Substitutions in a minibinder against a bacterial acylphosphatase

The target is a bacterial acylphosphatase.

Target sequence: MASDPTRQRLHALVLGRVQRVCYRSFVLDEARQLGLSGSVRNLPDGRVEVIAEGPQPALRSLVARLRTGPRDALVAAVGEDWQEPTGTHTGFRIES

Starting binder: MSLEELLEFLRENGFEFEELPDGNILVKMKGSSGRYMTWSFPRNERGIRIFERFVEEYLEANQ

The predicted pose of the binder on its target:
């Protein structure tokens, strides 16, 4: 089956002043540097949704970056839902 | 609202939470899908106020 049992899927929601502050570009850059696949998008309610798959240590590093965010963001909370990987993403992208 | 007041409010409303050794607070909240999310929040005044409002809206939506 999978060759790396440490791979996981992270579904994260970011609460705060996190839209219109280049948050999605920040996430894209961080996720690609960490070799993660998935997506990031703005939600209608003002939150940012991040879906990422890859090795658990890389995902934990991503979460730490989500809590900081880019310079102009105010991150109030990060919600994390850890799931089994689906393998459905190739690369990391921003979605509408 | 202070951090202490927020934590007491969460406890009184039945939320599970845990203070980690590094000082972060983790709160479990059930989403609309029935799955739990674990929320971590920074310990600063502005973030606490935003999280408090989020929790209040969550409780209103589930009444």
């Amino acid at each position: 089956m999978a060759s790396d049992p440490t791979r996981q899927r992270l579904h994260a929601l970011v609460l705060g002043r996190v839209q219109r502050v280049c948050y999605r570009s920040f996430v894209l850059d961080e996720a690609r540097q960490l070799g993660l696949s998935g997506s990031v998008r703005n939600l209608p309610d003002g939150r940012v949704e991040v879906i990422a798959e890859g090795p658990q240590p890389a995902l934990r590093s991503l979460v730490a970056r989500l809590r900081t965010g880019p310079r102009d963001a105010l991150v109030a909370a990060v919600g994390e839902d850890w799931q089994e990987p689906t393998g459905t993403h190739t690369g990391f992208r921003i979605e509408s | 609202m202070s951090l202490e007041e927020l934590l007491e409010f969460l406890r009184e409303n039945g939320f599970e939470f845990e203070e980690l050794p590094d000082g972060n607070i983790l709160v479990k909240m059930k989403g609309s899908s029935g799955r739990y999310m674990t929320w971590s929040f920074p310990r600063n005044e502005r973030g606490i106020r935003i999280f408090e409002r989020f929790v209040e809206e969550y409780l209103e939506a589930n009444q």

All structures and binding effects here were computed from modelled interfaces, and none was measured.

Round 1 made M37L/G47E in the binder, which came out as likely to bind far more loosely than the starting design, the first template. Binder M37, on strand 3, had packed against target L13, G79 and D81, while G47, in a loop, had just grazed target A76. Leucine's branching or glutamate's bulk and charge may have fitted poorly, but the variant had no reliable pose to check.

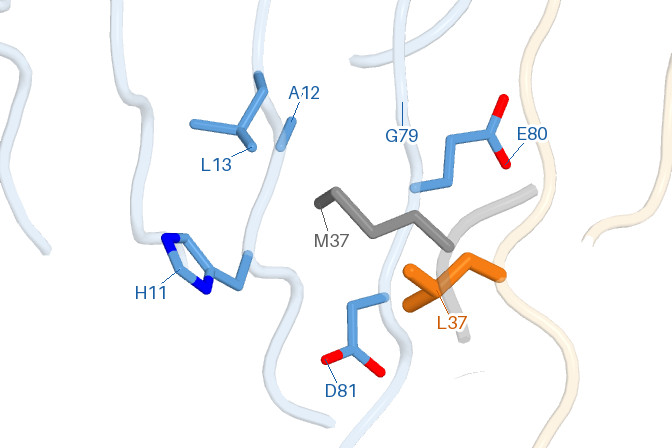
M37L near target L13, G79 and D81, with the old side chain gray, the new one orange and target residues blue. Only one of the repeated predictions is pictured each time, with dashes for its possible hydrogen bonds; only those that persist from model to model count as bonds in the text.

Following M37E/I50K/F51W in round 2, predicted binding was much worse than the template's, with no dependable placement. On binder helix 2, I50 had rested against target L15 and A76, and F51 against A77. Charging that greasy patch and putting an acid near target D81 were both plausible liabilities.

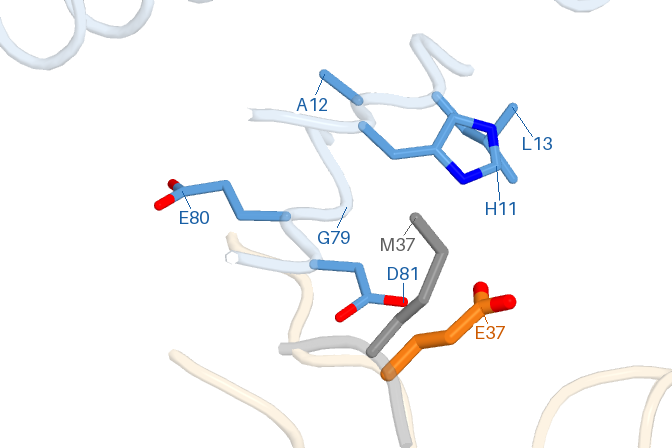
M37E, laid onto the earlier design's pose, near target L13, G79 and D81.

In round 3, the binder bearing S32P/W39F/N44T underperformed the template in the predictions. Binder W39, on strand 3, had covered target L13, A77, V78 and G79. Phenylalanine kept L13 and G79 and reached L15, but left A77 and V78, while binder I50 lost L15. In the loops, P32 gained packing on target L13 and T44 lost a faint touch on L74. The smaller ring may have covered the target's strand less well.

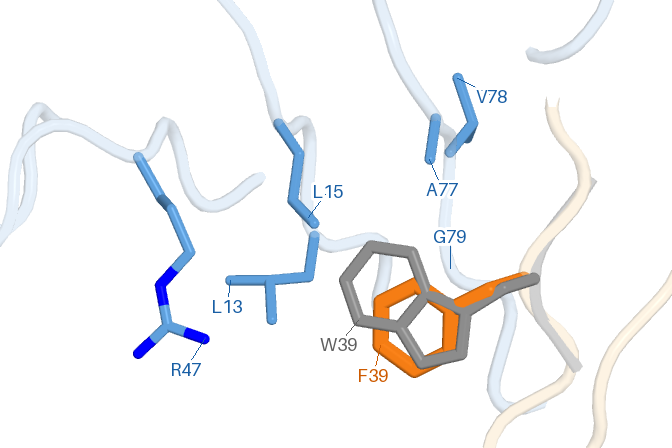
W39F with target L13, L15, A77, V78 and G79.

Round 4 tried W39M/F51Y, and predicted affinity worsened sharply. No credible complex emerged. Methionine lacks the broad face that binder W39 had laid on the target, and tyrosine added a hydroxyl to a ring that had met nonpolar target A77, so either could have contributed.

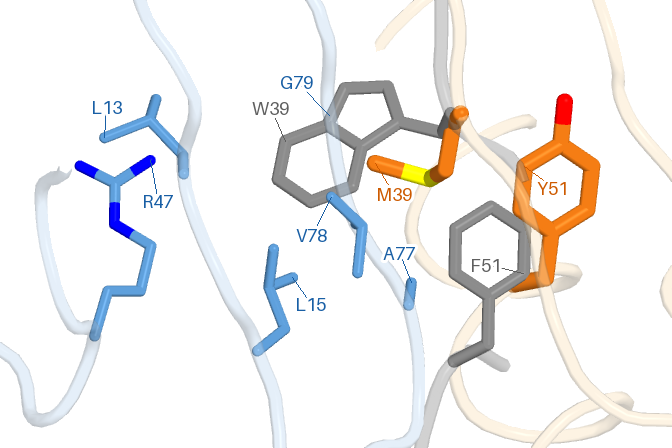
W39M and F51Y with target L13, L15 and A77 to G79.

Under W39R/I50Q in round 5, computed affinity fell steeply, and the binder's position became uncertain. Both substitutions put polar groups where the binder had covered the target's L13, L15 and A76 to G79. Such groups are costly to bury without partners, a likely problem here.

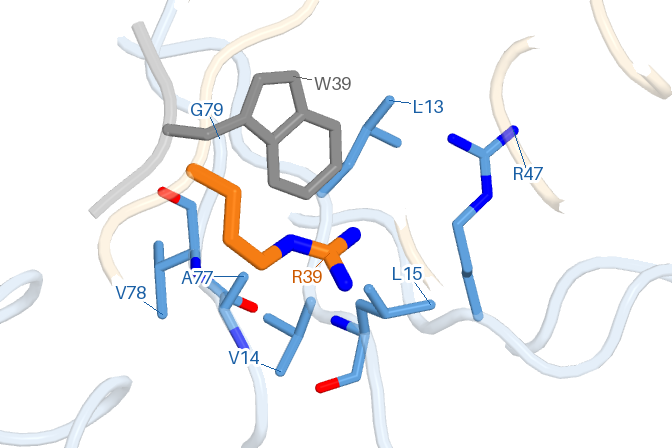
W39R, laid onto the earlier design's pose, near target L13, L15 and A77.

With R46E/F51Y/F54M in round 6, binding was expected to be far poorer. Binder loop residue R46 had packed on target L74 close to the like-charged R17, so an acid might have seemed suitable. However, the helix 2 rings on target A77 and L15 (F51 and F54, respectively) changed too, and without a trustworthy pose the effects could not be separated.

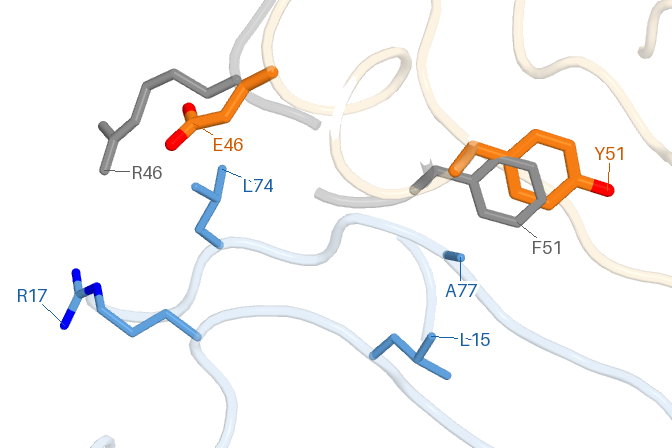
R46E and F51Y with target L15, R17, L74 and A77.

The round 7 variant, Y36L/M37A/F41W, was likely much looser than the template and had no convincing pose. Along binder strand 3, Y36 had only brushed target D81, and F41 had packed on A77. Alanine probably gave up most of M37's packing, while tryptophan may have crowded the space at A77.

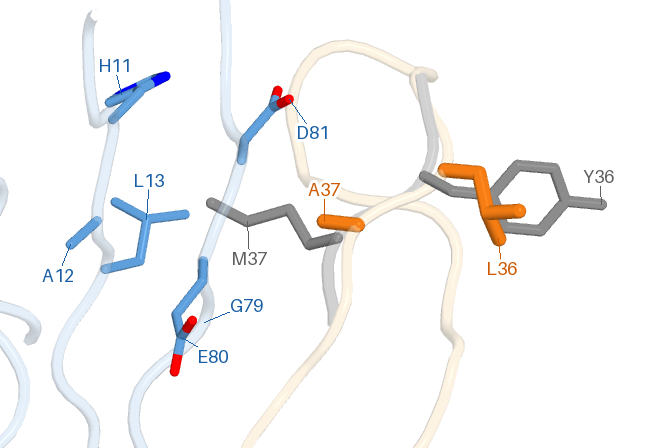
M37A and Y36L near target L13 and G79 to D81.

Following T38M/S40T/G47N in round 8, the target was predicted to be bound better than by the template. Binder positions 38 and 40 kept their backbone hydrogen bonds to target E80 and V78, pairing strand with strand, although T40 lacked the serine's bond to target R67. Binder N47 went beyond glycine's glancing touch, packing on target A76 and hydrogen bonding to the V75 backbone. Binder R35 also gained a bond to the target's W82 backbone, and R46 no longer sat close to target R17. Any of these gains could have helped, and the variant became the template.

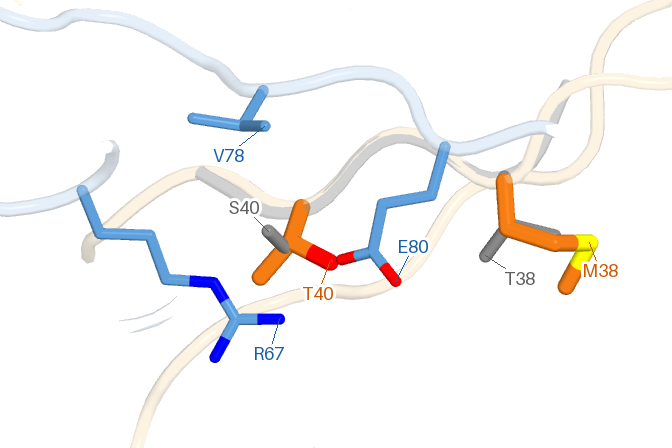
S40T and T38M with target R67, V78 and E80.

The binder bearing R35D/N47D/I50P, in round 9, was predicted to underperform this template badly and could not be placed reliably. Binder R35, on strand 3, had formed a salt bridge with target D81, which aspartate would be expected to repel. D47 lacked asparagine's hydrogen-bond donor, and proline risked distorting helix 2 where it met target L15 and A76.

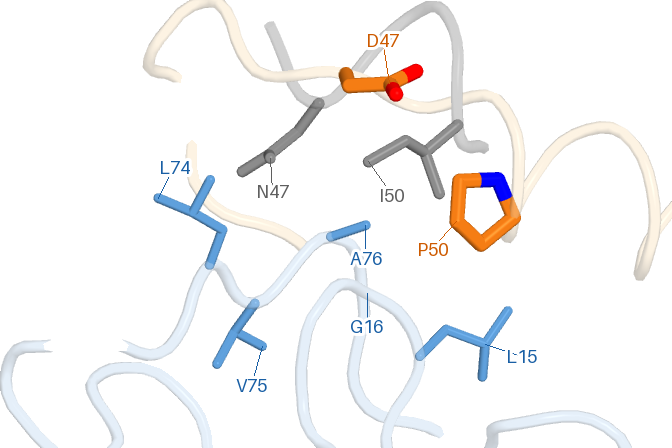
I50P and N47D with target L15, V75 and A76.

Round 10 tested M38Q/I50V/F51R, and modelled affinity worsened greatly, leaving no firm pose. Binder M38 had bonded to target E80 through its backbone, which glutamine could also do. Likelier culprits were the shorter valine over target L15 and the charged arginine at A77.

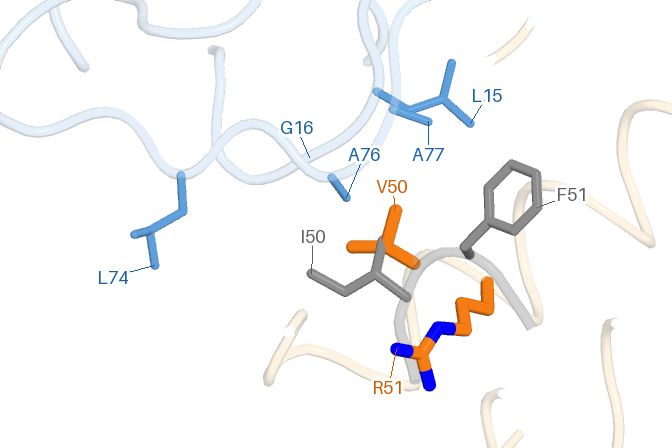
I50V and F51R with target L15, A76 and A77.

Under M37L/W39I/P42F in round 11, predicted affinity dropped a long way, with no settled binding mode. Binder M37 had been lying on target L13, G79 and E80, and loop residue P42 had skimmed V75 and A76. All the replacements were hydrophobic, suggesting that greasiness alone could not stand in for shapes such as the flat ring of binder W39.

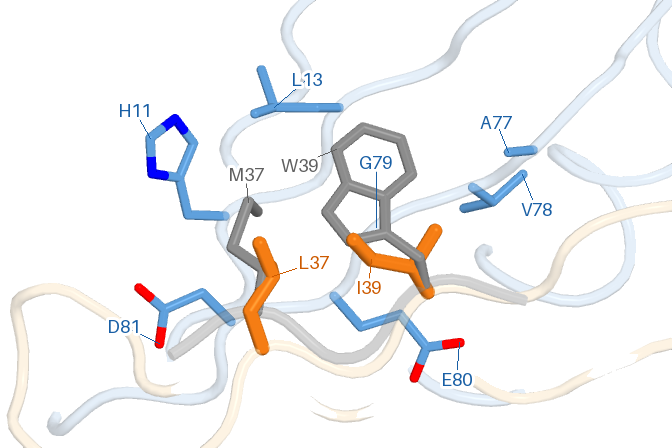
W39I and M37L with target L13 and A77 to D81.

With M37R/I50D/F51I in round 12, binding was likely to be much poorer, and the pose was unresolved. Arginine might have complemented target E80 and D81, but it came with an acid facing target L15 and the loss of the ring on A77, either of which could have masked a benefit.

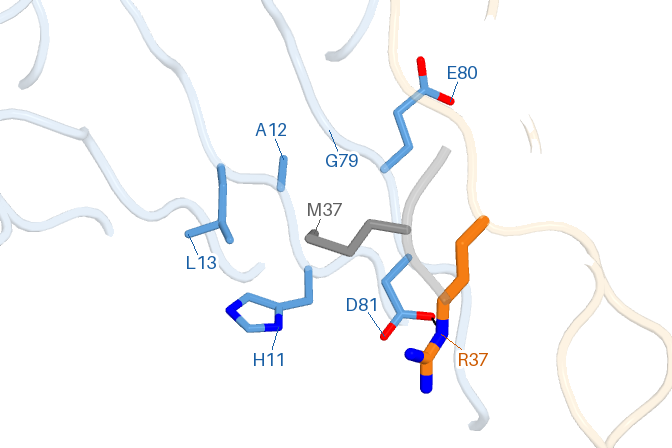
M37R near target L13, E80 and D81.

Round 13 gave L6M/N24W, a binder likely tighter than the template. Position 6, in binder helix 1, had no steady target contact before or after. Binder N24, on strand 2, had none either, but tryptophan there packed against target R67. That arginine also gained a salt bridge from binder D22 and a hydrogen bond from T40, which added a bond to the target's V78 backbone. Aromatic rings pack well on arginine, so W24 plausibly organized this cluster, though it was never tested alone. Both substitutions entered the template.

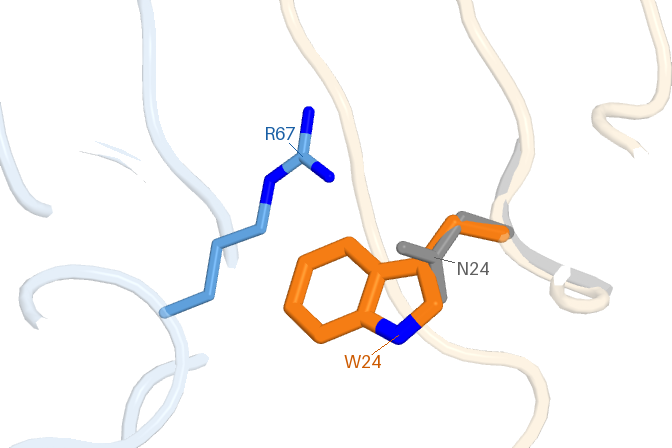
N24W beside target R67.

Following M37F/F51Y in round 14, modelled binding was far worse than the template's, with no believable pose. A rigid ring may not have fitted where flexible binder M37 lay across target L13, G79 and E80. F51Y, facing target A77, had also appeared in rounds 4 and 6, but always with other substitutions.

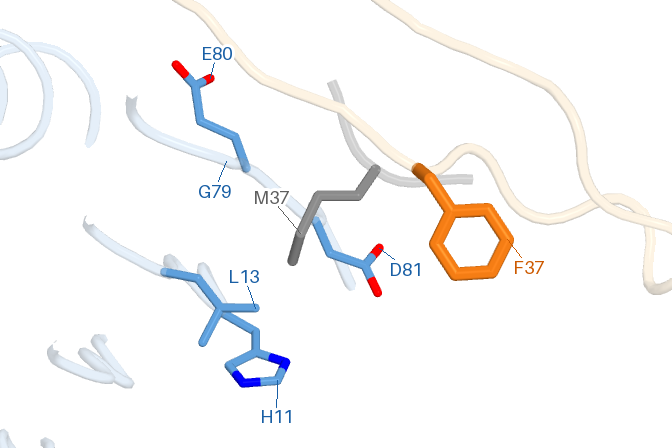
M37F, laid onto the earlier design's pose, near target L13, G79 and E80.

In round 15, the binder bearing M38I/T40E/R46E was computed to underperform the template. Binder I38 and E40 preserved the strand pairing. E40 formed a salt bridge with target R67, but gave up threonine's packing there and its extra bond to V78, and sat near the like-charged target E80. Binder E46 hardly reached target L74. These costs apparently outweighed the salt bridge.

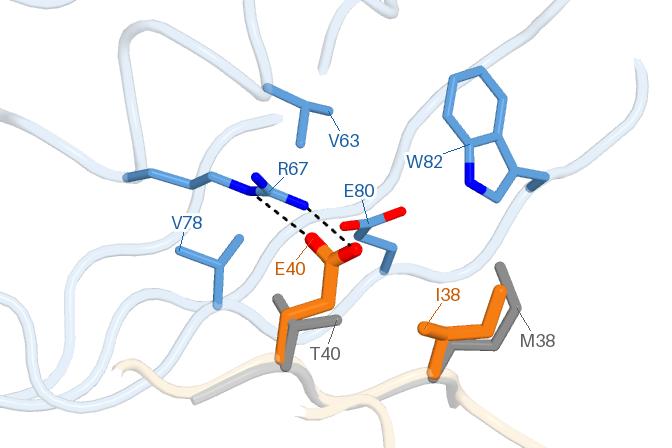
T40E and M38I with target R67, V78 and E80.

Round 16 tried G31S/T40E/R46E, and predicted affinity worsened. Position 31, on binder strand 2, stayed clear of the target. Binder E40 again bridged to target R67 while lying near E80, and E46 lost target L74 altogether, though binder P42 gained packing on target A76. The repeat pointed to the shared T40E/R46E pair, without showing which member mattered more.

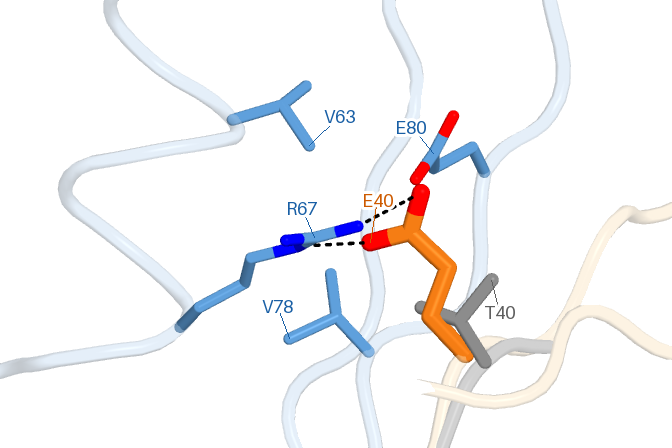
T40E with target R67, V78 and E80.

Under G31S/Y36P/M38I in round 17, predicted affinity rose, and the variant became the template. Binder S31 now brushed target D81, as did P36, like the tyrosine before it. Binder I38 kept the backbone bond to target E80 and added packing against it. Binder M37 gained target D81 but lost L13, and R46 lost its packing on target L74. Isoleucine favors strands and may have firmed up the pairing, but these mixed contacts did not fully explain the gain. G31S and M38I had each appeared in a weaker variant, which fitted the suspicion about T40E/R46E.

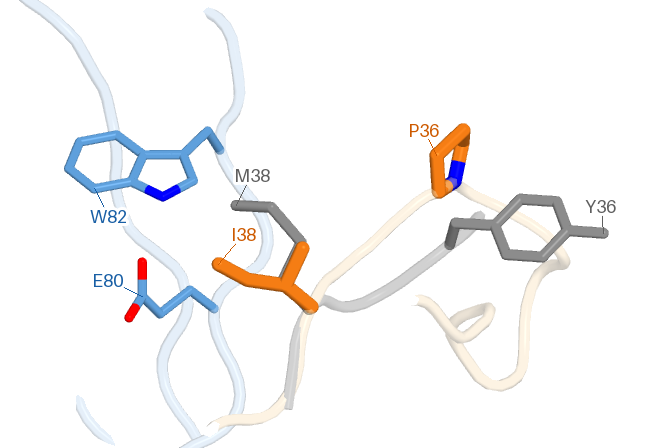
M38I and Y36P with target E80 and W82.

That design was the best overall, with a confidently modelled interface and far better predicted binding than the start. It carried L6M/N24W/G31S/Y36P/T38I/S40T/G47N.

Final binder: MSLEEMLEFLRENGFEFEELPDGWILVKMKSSSGRPMIWTFPRNERNIRIFERFVEEYLEANQ

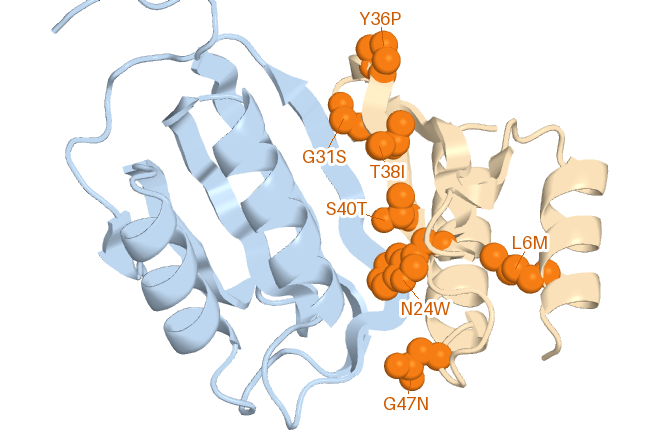
The whole final complex, with the target pale blue, the binder pale orange and side chains that differ from the start as orange spheres.

The predictions favor a binder strand paired with target V78 and E80 through binder positions 40 and 38, best filled here by threonine and isoleucine. Beside it, they favor hydrophobic cover for the target's L13, L15 and A76 to G79: a broad tryptophan at binder 39, flexible methionine at 37, isoleucine at 50 and phenylalanines at 41, 51 and 54, with P42 and N47 against target A76. At the edges, they favor binder R35 pairing with target D81, and an aromatic at 24, an acid at 22 and neutral T40 gathered around target R67.

They disfavor charged or polar groups on the hydrophobic patch, reshaping binder M37, W39, I50 or F51, and acids at binder 40 and 46 together. Since every round combined substitutions, these preferences are inferences from groups of changes.